The starting design is an antibody Fv directed at a polyhydroxyalkanoic acid synthase sequence from Pseudomonadota. It sits against the target mainly through its VH loops, with VL along one side.

Target: MAEIFIQRDHTLGMEKARAVAAQWQKEAEEDWGMDCTYVANETNEKGEVQDRLNFERAGASGHLCVTATHLSMRLELGFLMASFKDKIEEKISSNLDKLLG

Starting design: VH: QVQLVQSGAEVKKPGSSVKVSCKASGGSFKNNLYSWVRQAPGQGLEWMGWIWPILGTTNYAQKFQGRVIITADESSNTAYMELNSLKSEDTAVYYCAKDPDSKDGSFSELGLLAFTIWGQGTMVTVSS VL: DIVLTQTPLSLPVSLGDQASISCRSSQSVLHSNGKIYLHWYLQKPGQSPKLLIYKASNRASGVPDRFSGSGSGTDFTLKISRVEAEDLGVYFCSQSVVPKYATFGAGTKLELK

Computed backbone of the complex, before any changes:
């Protein structure tokens, strides 16, 4: 029903970007109760190499993509979580900014 | 298996406050939604509100708005319900209750408010 | 608030009887997402409530087949095909069709004649 989309440019390079994705996966699993799957070295729509972390739980699903210079996150929210979209987006944005340094 | 263990019975005077604790064990705490429900002696169930600890977000029944404060301490996996300005009609057993786990596929919705796990209840008696 | 009216308030039975408990809501509990948010609980003497049926007709884990829920819109029924001693207690319906909010019926006491 509701959708969150967050993008950030960064200068970390791919190795450090993967570390950010790994830390996000840990938080998604431990703090948010998500089931996650990690897909390395796929090609995005721009032809860039990216890694994609898929995550899902009751009431929410989405993915996080990282490249050497970019991070994007898309999250679909249902039922109760949709009514907290702004707070969820704020919390996620804050956590991602912290991880990106 | 998730368990909810509540603090012990309390006797309070009118005008005072009570704070009941609910410690969760055996599962993830902060990604689950916890409600408080009370039952006056010989009466039915009355939902008071919930907390979603990961956001710290609460929602309260209109009847209790302004008197109830529901909080959570993630470090101790404990939810709390504080009821202020107590009256004799607040005498009841207070339960904490948990929504279905996010990984229980038959319940695929957060905020269903179909309480799968209940604490043992805490008797709060308000008398002069 | 959505008011749930249960009937009867007391239901005397003999063991082995079929029992039927009604819950009527003041407004539809069918959400625009197509799902029904009406639930049933049993509270045995001296115990916390236990979820029996969620979303009108789905049995919770560990609930025997003799319990069934049905209904739509505003009228709902919990049936017990053959009452056993462990089924005695107070049955509550509840609704949560408005997100973030719940109400309960007043209860139906299932007791021996």
């Amino acid at each position: 029903m509701a959708e969150i989309f967050i993008q950030r440019d960064h200068t970390l390079g791919m190795e450090k970007a993967r570390a950010v994705a790994a830390q996000w996966q840990k938080e998604a699993e431990e703090d948010w109760g998500m089931d996650c799957t990690y897909v390395a070295n796929e090609t995005n729509e721009k032809g860039e190499v990216q890694d994609r972390l898929n995550f899902e739980r009751a009431g929410a699903s989405g993915h996080l993509c990282v490249t050497a210079t970019h991070l994007s996150m898309r999250l679909e929210l249902g039922f109760l979580m949709a009514s907290f979209k702004d707070k969820i987006e704020e919390k996620i944005s804050s956590n991602l900014d912290k991880l990106l340094g | 298996q998730v368990q909810l263990v509540q603090s012990g019975a309390e006797v309070k005077k009118p005008g005072s406050s009570v704070k009941v604790s609910c410690k969760a064990s055996g599962g993830s705490f902060k990604n689950n939604l916890y409600s408080w429900v009370r039952q006056a002696p010989g009466q039915g169930l009355e939902w008071m509100g919930w907390i979603w600890p990961i956001l710290g977000t609460t929602n309260y029944a209109q009847k209790f708005q302004g008197r109830v404060i529901i909080t959570a301490d993630e470090s101790s996996n404990t939810a709390y319900m504080e009821l202020n300005s107590l009256k004799s009609e607040d005498t009841a057993v207070y339960y904490c209750a948990k929504d279905p786990d996010s990984k229980d596929g038959s319940f695929s919705e957060l905020g269903l408010l179909a309480f799968t796990i209940w604490g043992q209840g805490t008797m709060v008696t308000v008398s002069s | 608030d959505i008011v749930l009216t249960q009937t009867p308030l007391s239901l005397p039975v003999s063991l082995g009887d079929q029992a039927s408990i009604s819950c009527r809501s003041s407004q539809s509990v069918l959400h625009s997402n197509g799902k029904i948010y009406l639930h049933w609980y049993l509270q045995k003497p001296g115990q916390s409530p236990k979820l029996l049926i969620y979303k009108a007709s789905n049995r919770a884990s560990g609930v025997p087949d003799r319990f069934s829920g049905s209904g739509s819109g505003t009228d709902f029924t919990l049936k017990i095909s053959r009452v056993e001693a462990e089924d005695l207690g107070v049955y509550f319906c509840s609704q949560s069709v408005v997100p973030k909010y719940a109400t309960f019926g007043a209860g139906t006491k299932l007791e021996l004649k």

All structures and binding effects described here are computed predictions, not measurements. Numbering runs sequentially along each chain. Antibody residues are marked VH or VL, and the rest belong to the target.

In CDR-H2, VH Trp52 lies against a hydrophobic patch formed by Trp32, Met81, Phe84 and Ile88, with VH Trp50, Ile54, Leu55 and Thr57 around it. VH Lys30 makes a salt bridge to Asp31, CDR-H3 reaches Arg57 and Met81, and VL meets the stretch from Phe79 to Phe84. Each mutant is built on the incumbent, the best design so far, and compared with it.

The first mutant combines VH Gly111Asn in CDR-H3 with VL Tyr37Phe in CDR-L1 and is predicted to improve binding, so it becomes the incumbent. The glycine only grazed Phe79 and Leu80, and the tyrosine rested on Phe79. Neither replacement holds a consistent contact, although VH Lys103 now reaches Gly33. The contacts do little to explain the gain.

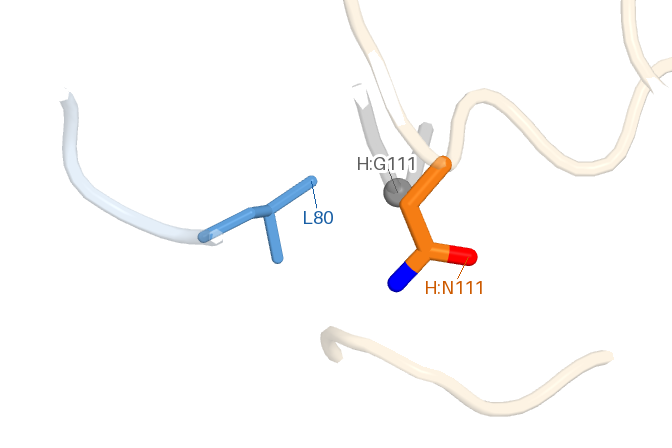
VH Gly111Asn near Leu80, with old side chains in gray, new ones in orange and target residues in blue. Throughout, dashed lines are the polar contacts of just the one model drawn; the description keeps to bonds found in a majority of the models.

VH Leu55Asp is predicted to impair binding severely. The leucine lay against Phe84, Lys87 and Ile88, and with aspartate the complex cannot be modelled reliably. Burying a carboxylate against hydrophobic side chains is costly, and the nearby lysine apparently does not compensate.

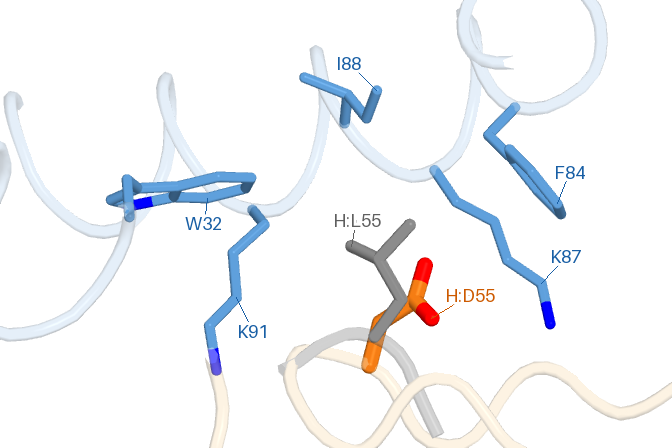
VH Leu55Asp laid onto the incumbent's pose, with Phe84, Lys87 and Ile88.

Pairing VH Leu55Tyr with VH Thr57Phe also brings a large predicted impairment. Both original residues touched Phe84, and the mutant has no dependable placement. Aromatic rings often suit hydrophobic surfaces, but these two may crowd a spot already flanked by the antibody's tryptophans.

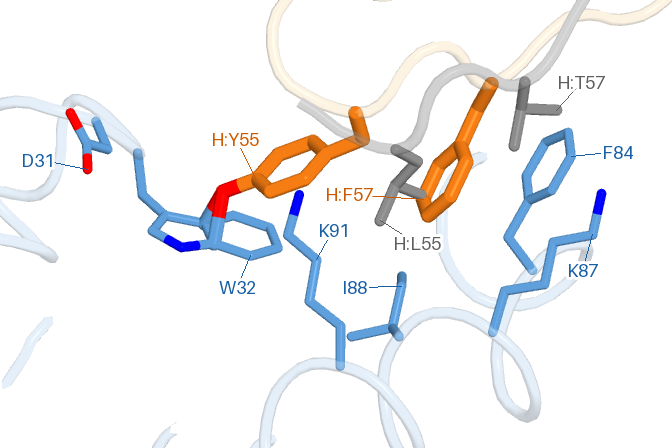
VH Leu55Tyr and Thr57Phe with Phe84, Lys87 and Ile88.

With VH Ile54Leu alongside VH Leu55Tyr, binding is again predicted to be badly impaired. The isoleucine covered Asp31 and Trp32, but the new pose is too uncertain to read. The tyrosine shared with the previous mutant is the natural suspect, though it is never tested alone.

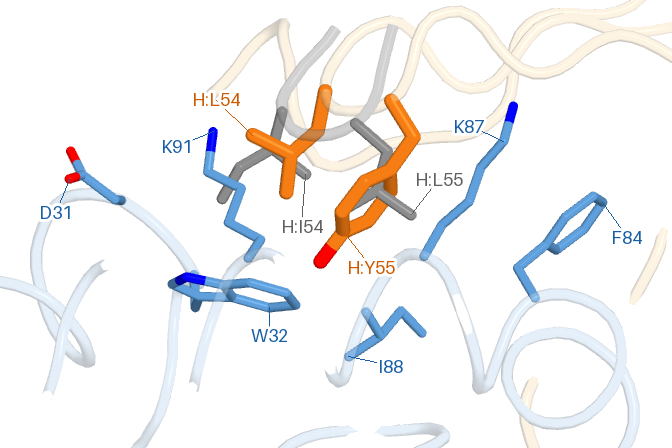
VH Ile54Leu and Leu55Tyr with Asp31, Trp32, Phe84 and Ile88.

VH Thr57Ile plus VH Glu109Val is predicted to impair binding sharply. The isoleucine touches Lys87 where the threonine touched Phe84, and VH Leu55 loses Lys87. In CDR-H3, the valine gives up the glutamate's faint contact with Ala58. These small shifts do not account well for so large an effect.

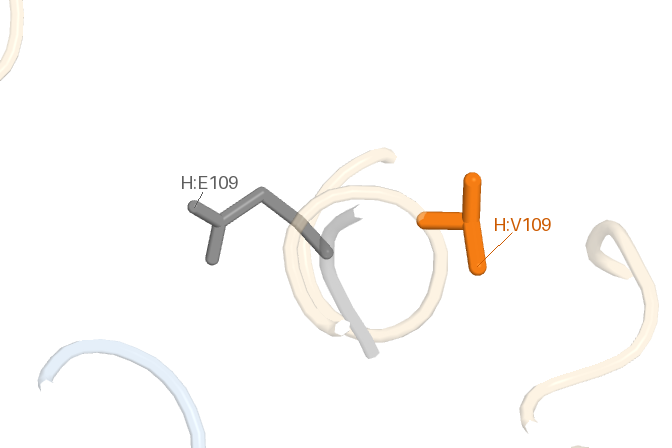
VH Glu109Val, with the old binder laid onto the new pose and no target residue close enough to draw.

VH Leu110Phe, in CDR-H3, is predicted to improve binding and is carried forward. In the incumbent the leucine merely brushed Leu80, whereas the phenylalanine settles against Met81 and Phe84. The larger, flat ring probably fills hydrophobic space that leucine left open. Elsewhere, VH Asn31 gains contact with Gly33, VH Lys103 with Met34, and VL His31 with Leu80.

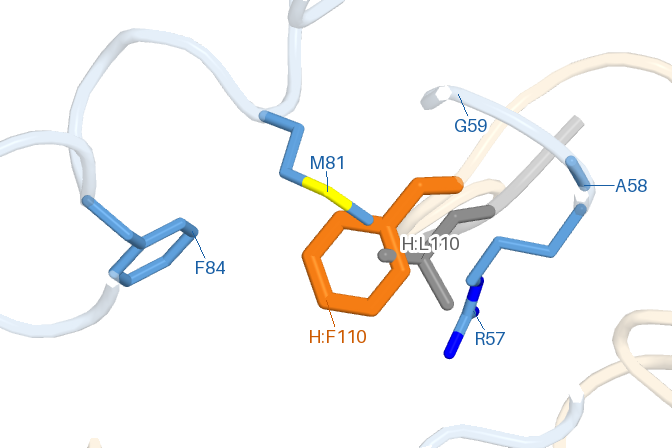
VH Leu110Phe with Met81, Phe84 and the Arg57 to Gly59 segment.

Combining VH Thr57Lys and VH Glu109Ile is predicted to impair binding heavily. The threonine met Phe84 and the glutamate skimmed Ala58, but no trustworthy pose emerges for their replacements. A lysine might be repelled by Lys87. Alternatively, the loop may need its glutamate, since both mutants that remove it fare poorly.

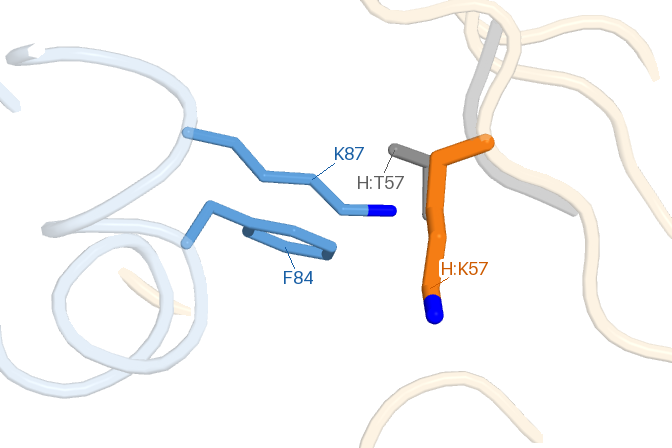
VH Thr57Lys laid onto the incumbent's pose, with Phe84 and Lys87.

VH Asn31Ser in CDR-H1 and VH Lys103Arg in CDR-H3 are together predicted to improve binding, giving a new incumbent. The serine keeps Trp32, lets go of Gly33 and hydrogen-bonds to Arg57 through its own backbone. The arginine retains the lysine's salt bridge to Asp35 and its contact with Gly33 and Met34, but trades a hydrogen bond to the Met34 backbone for bonds to the Glu29 and Gly33 backbones. Its broad guanidinium group plausibly suits this cluster of oxygens, though either mutation could supply the gain. VH Thr57 also picks up Lys87.

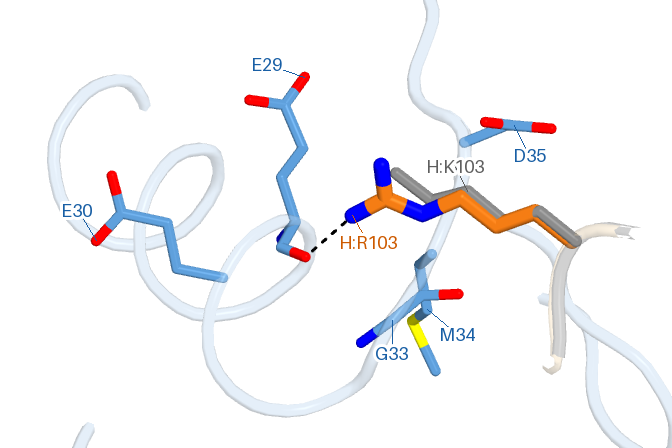
VH Lys103Arg with Glu29, Gly33, Met34 and Asp35.

A large impairment of binding is predicted for VH Ser31Thr with VH Ile54Phe. The threonine stays on Trp32 and adds Asp31, but loses the backbone bond to Arg57. The phenylalanine keeps Trp32 while exchanging Asp31 for Lys91. Extra bulk around Trp32 may unsettle both loops.

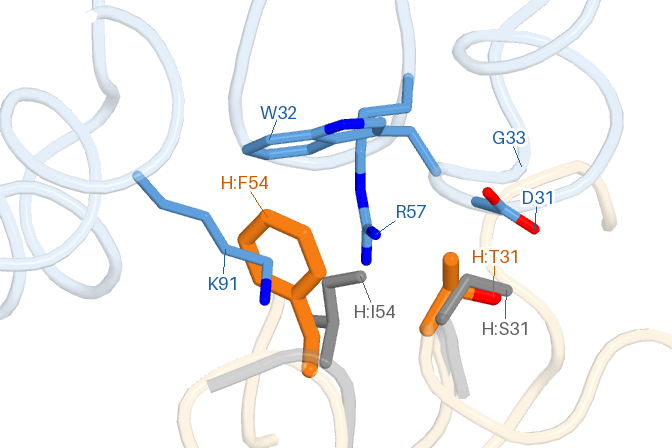
VH Ser31Thr and Ile54Phe with Asp31, Trp32, Arg57 and Lys91.

VH Ser28Leu with VH Ser31Ala leaves predicted binding about unchanged, and the incumbent stays. The leucine rests against Glu30 in place of a hydrogen bond to that residue's backbone. The alanine preserves both the Trp32 contact and the backbone bond to Arg57, suggesting that the hydroxyl of VH Ser31 is dispensable.

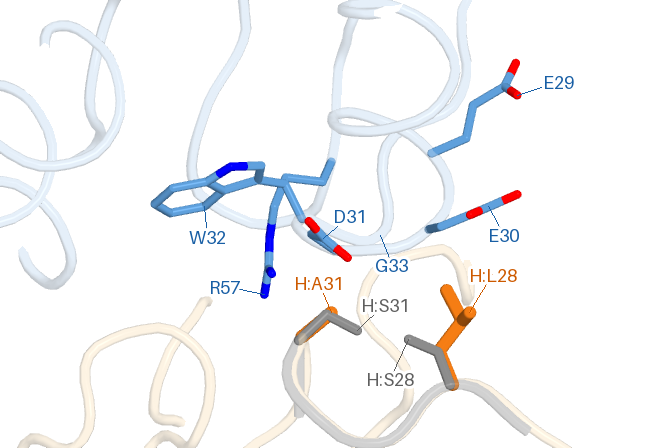
VH Ser28Leu and Ser31Ala with Glu30, Trp32 and Arg57.

VH Ser102Asp and VH Arg103Asp are jointly predicted to impair binding greatly. The first aspartate remains by Arg57 and Ala58, but loses the serine's bond to the Gly33 backbone and brings negative charge close to Asp35. The second makes none of the arginine's contacts. Repulsion replacing a salt bridge is a likely cause.

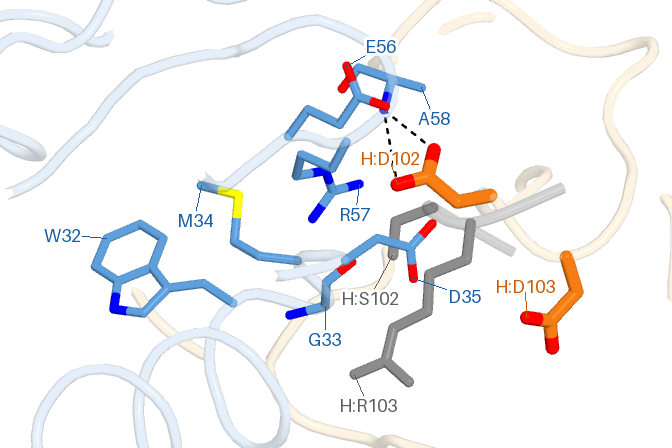
VH Ser102Asp and Arg103Asp with Gly33, Asp35, Arg57 and Ala58.

On its own, VH Phe110Ile is predicted to impair binding. Isoleucine still reaches Met81 but not Phe84, and other contacts lapse too, including VH Trp52 with Trp32 and VL Lys100 with Phe84. Like leucine before it, it seems unable to span the surface that the ring covers.

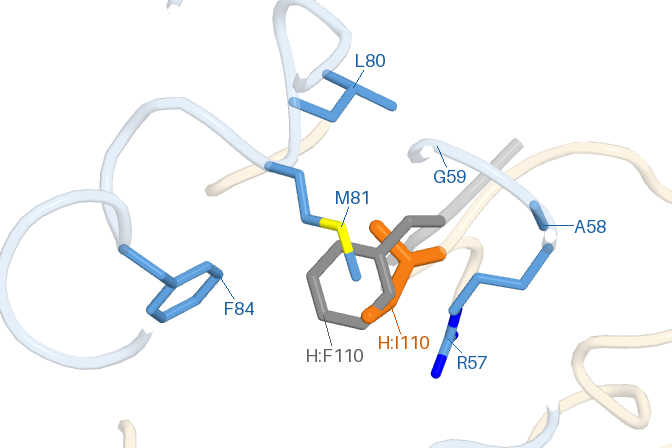
VH Phe110Ile with Leu80, Met81 and Phe84.

For VH Leu55Gln with VH Ser102Thr, the prediction is strongly impaired binding. The glutamine keeps Lys87 and Ile88 but loses Phe84 and Lys91, while the threonine reproduces the serine's contacts. That points toward the polar glutamine as a poor match for the hydrophobic patch, without proving it.

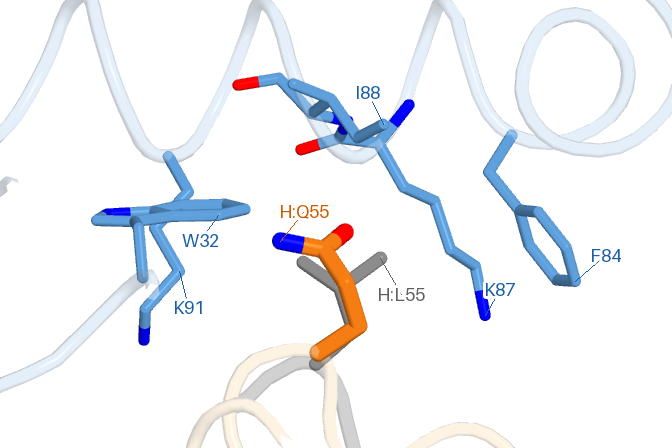
VH Leu55Gln with Phe84, Lys87, Ile88 and Lys91.

VH Arg103Ile alone is predicted to impair binding. The salt bridge to Asp35 and the bonds to the Glu29 and Gly33 backbones disappear, and neighbouring VH Ser102 loses its bond to Gly33. A short nonpolar side chain appears to lack the reach and charge this site rewards.

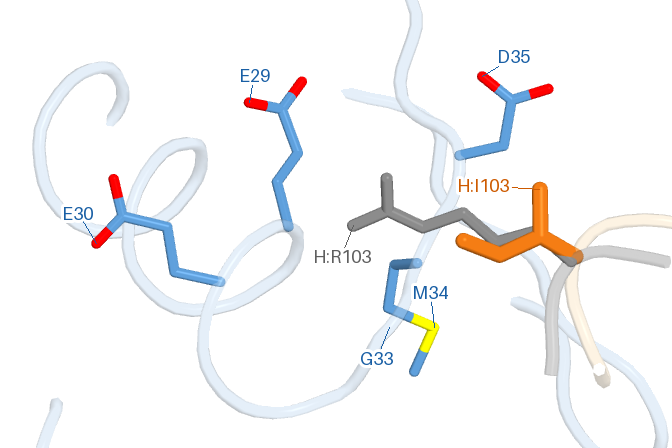
VH Arg103Ile with Glu29, Gly33, Met34 and Asp35.

The best design overall carries VH Asn31Ser, Lys103Arg, Leu110Phe and Gly111Asn, plus VL Tyr37Phe. It is predicted to improve binding greatly over the start, with a confidently modelled interface.

Final design: VH: QVQLVQSGAEVKKPGSSVKVSCKASGGSFKSNLYSWVRQAPGQGLEWMGWIWPILGTTNYAQKFQGRVIITADESSNTAYMELNSLKSEDTAVYYCAKDPDSRDGSFSEFNLLAFTIWGQGTMVTVSS VL: DIVLTQTPLSLPVSLGDQASISCRSSQSVLHSNGKIFLHWYLQKPGQSPKLLIYKASNRASGVPDRFSGSGSGTDFTLKISRVEAEDLGVYFCSQSVVPKYATFGAGTKLELK

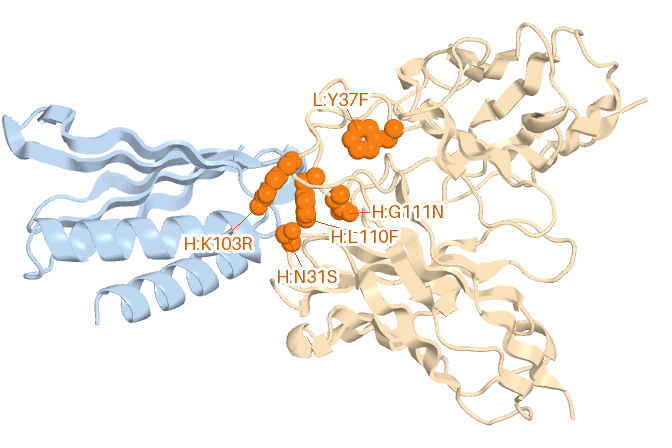
The final complex, with the target in pale blue, the antibody in pale orange and the mutated side chains as orange spheres.

The predictions favor close hydrophobic cover for Trp32, Met81, Phe84 and Ile88. VH Trp50 and Trp52 provide it throughout, joined by an aromatic ring at VH 110 and leucine at VH 55, while VL His31, Phe37 and Lys100 line the edge from Leu80 to Phe84. The acidic side of the site favors positive partners: VH Lys30 for Asp31, and a long hydrogen-bond donor such as arginine at VH 103 for Asp35. Serine or alanine at VH 31 and serine at VH 102 fit beside Arg57.

The predictions argue against negative charge near Asp35, aliphatic residues at VH 103 or 110, and aspartate at VH 55. On the weaker evidence of paired mutations, they also discourage other polar residues at VH 55, extra bulk in CDR-H2 and removal of VH Glu109.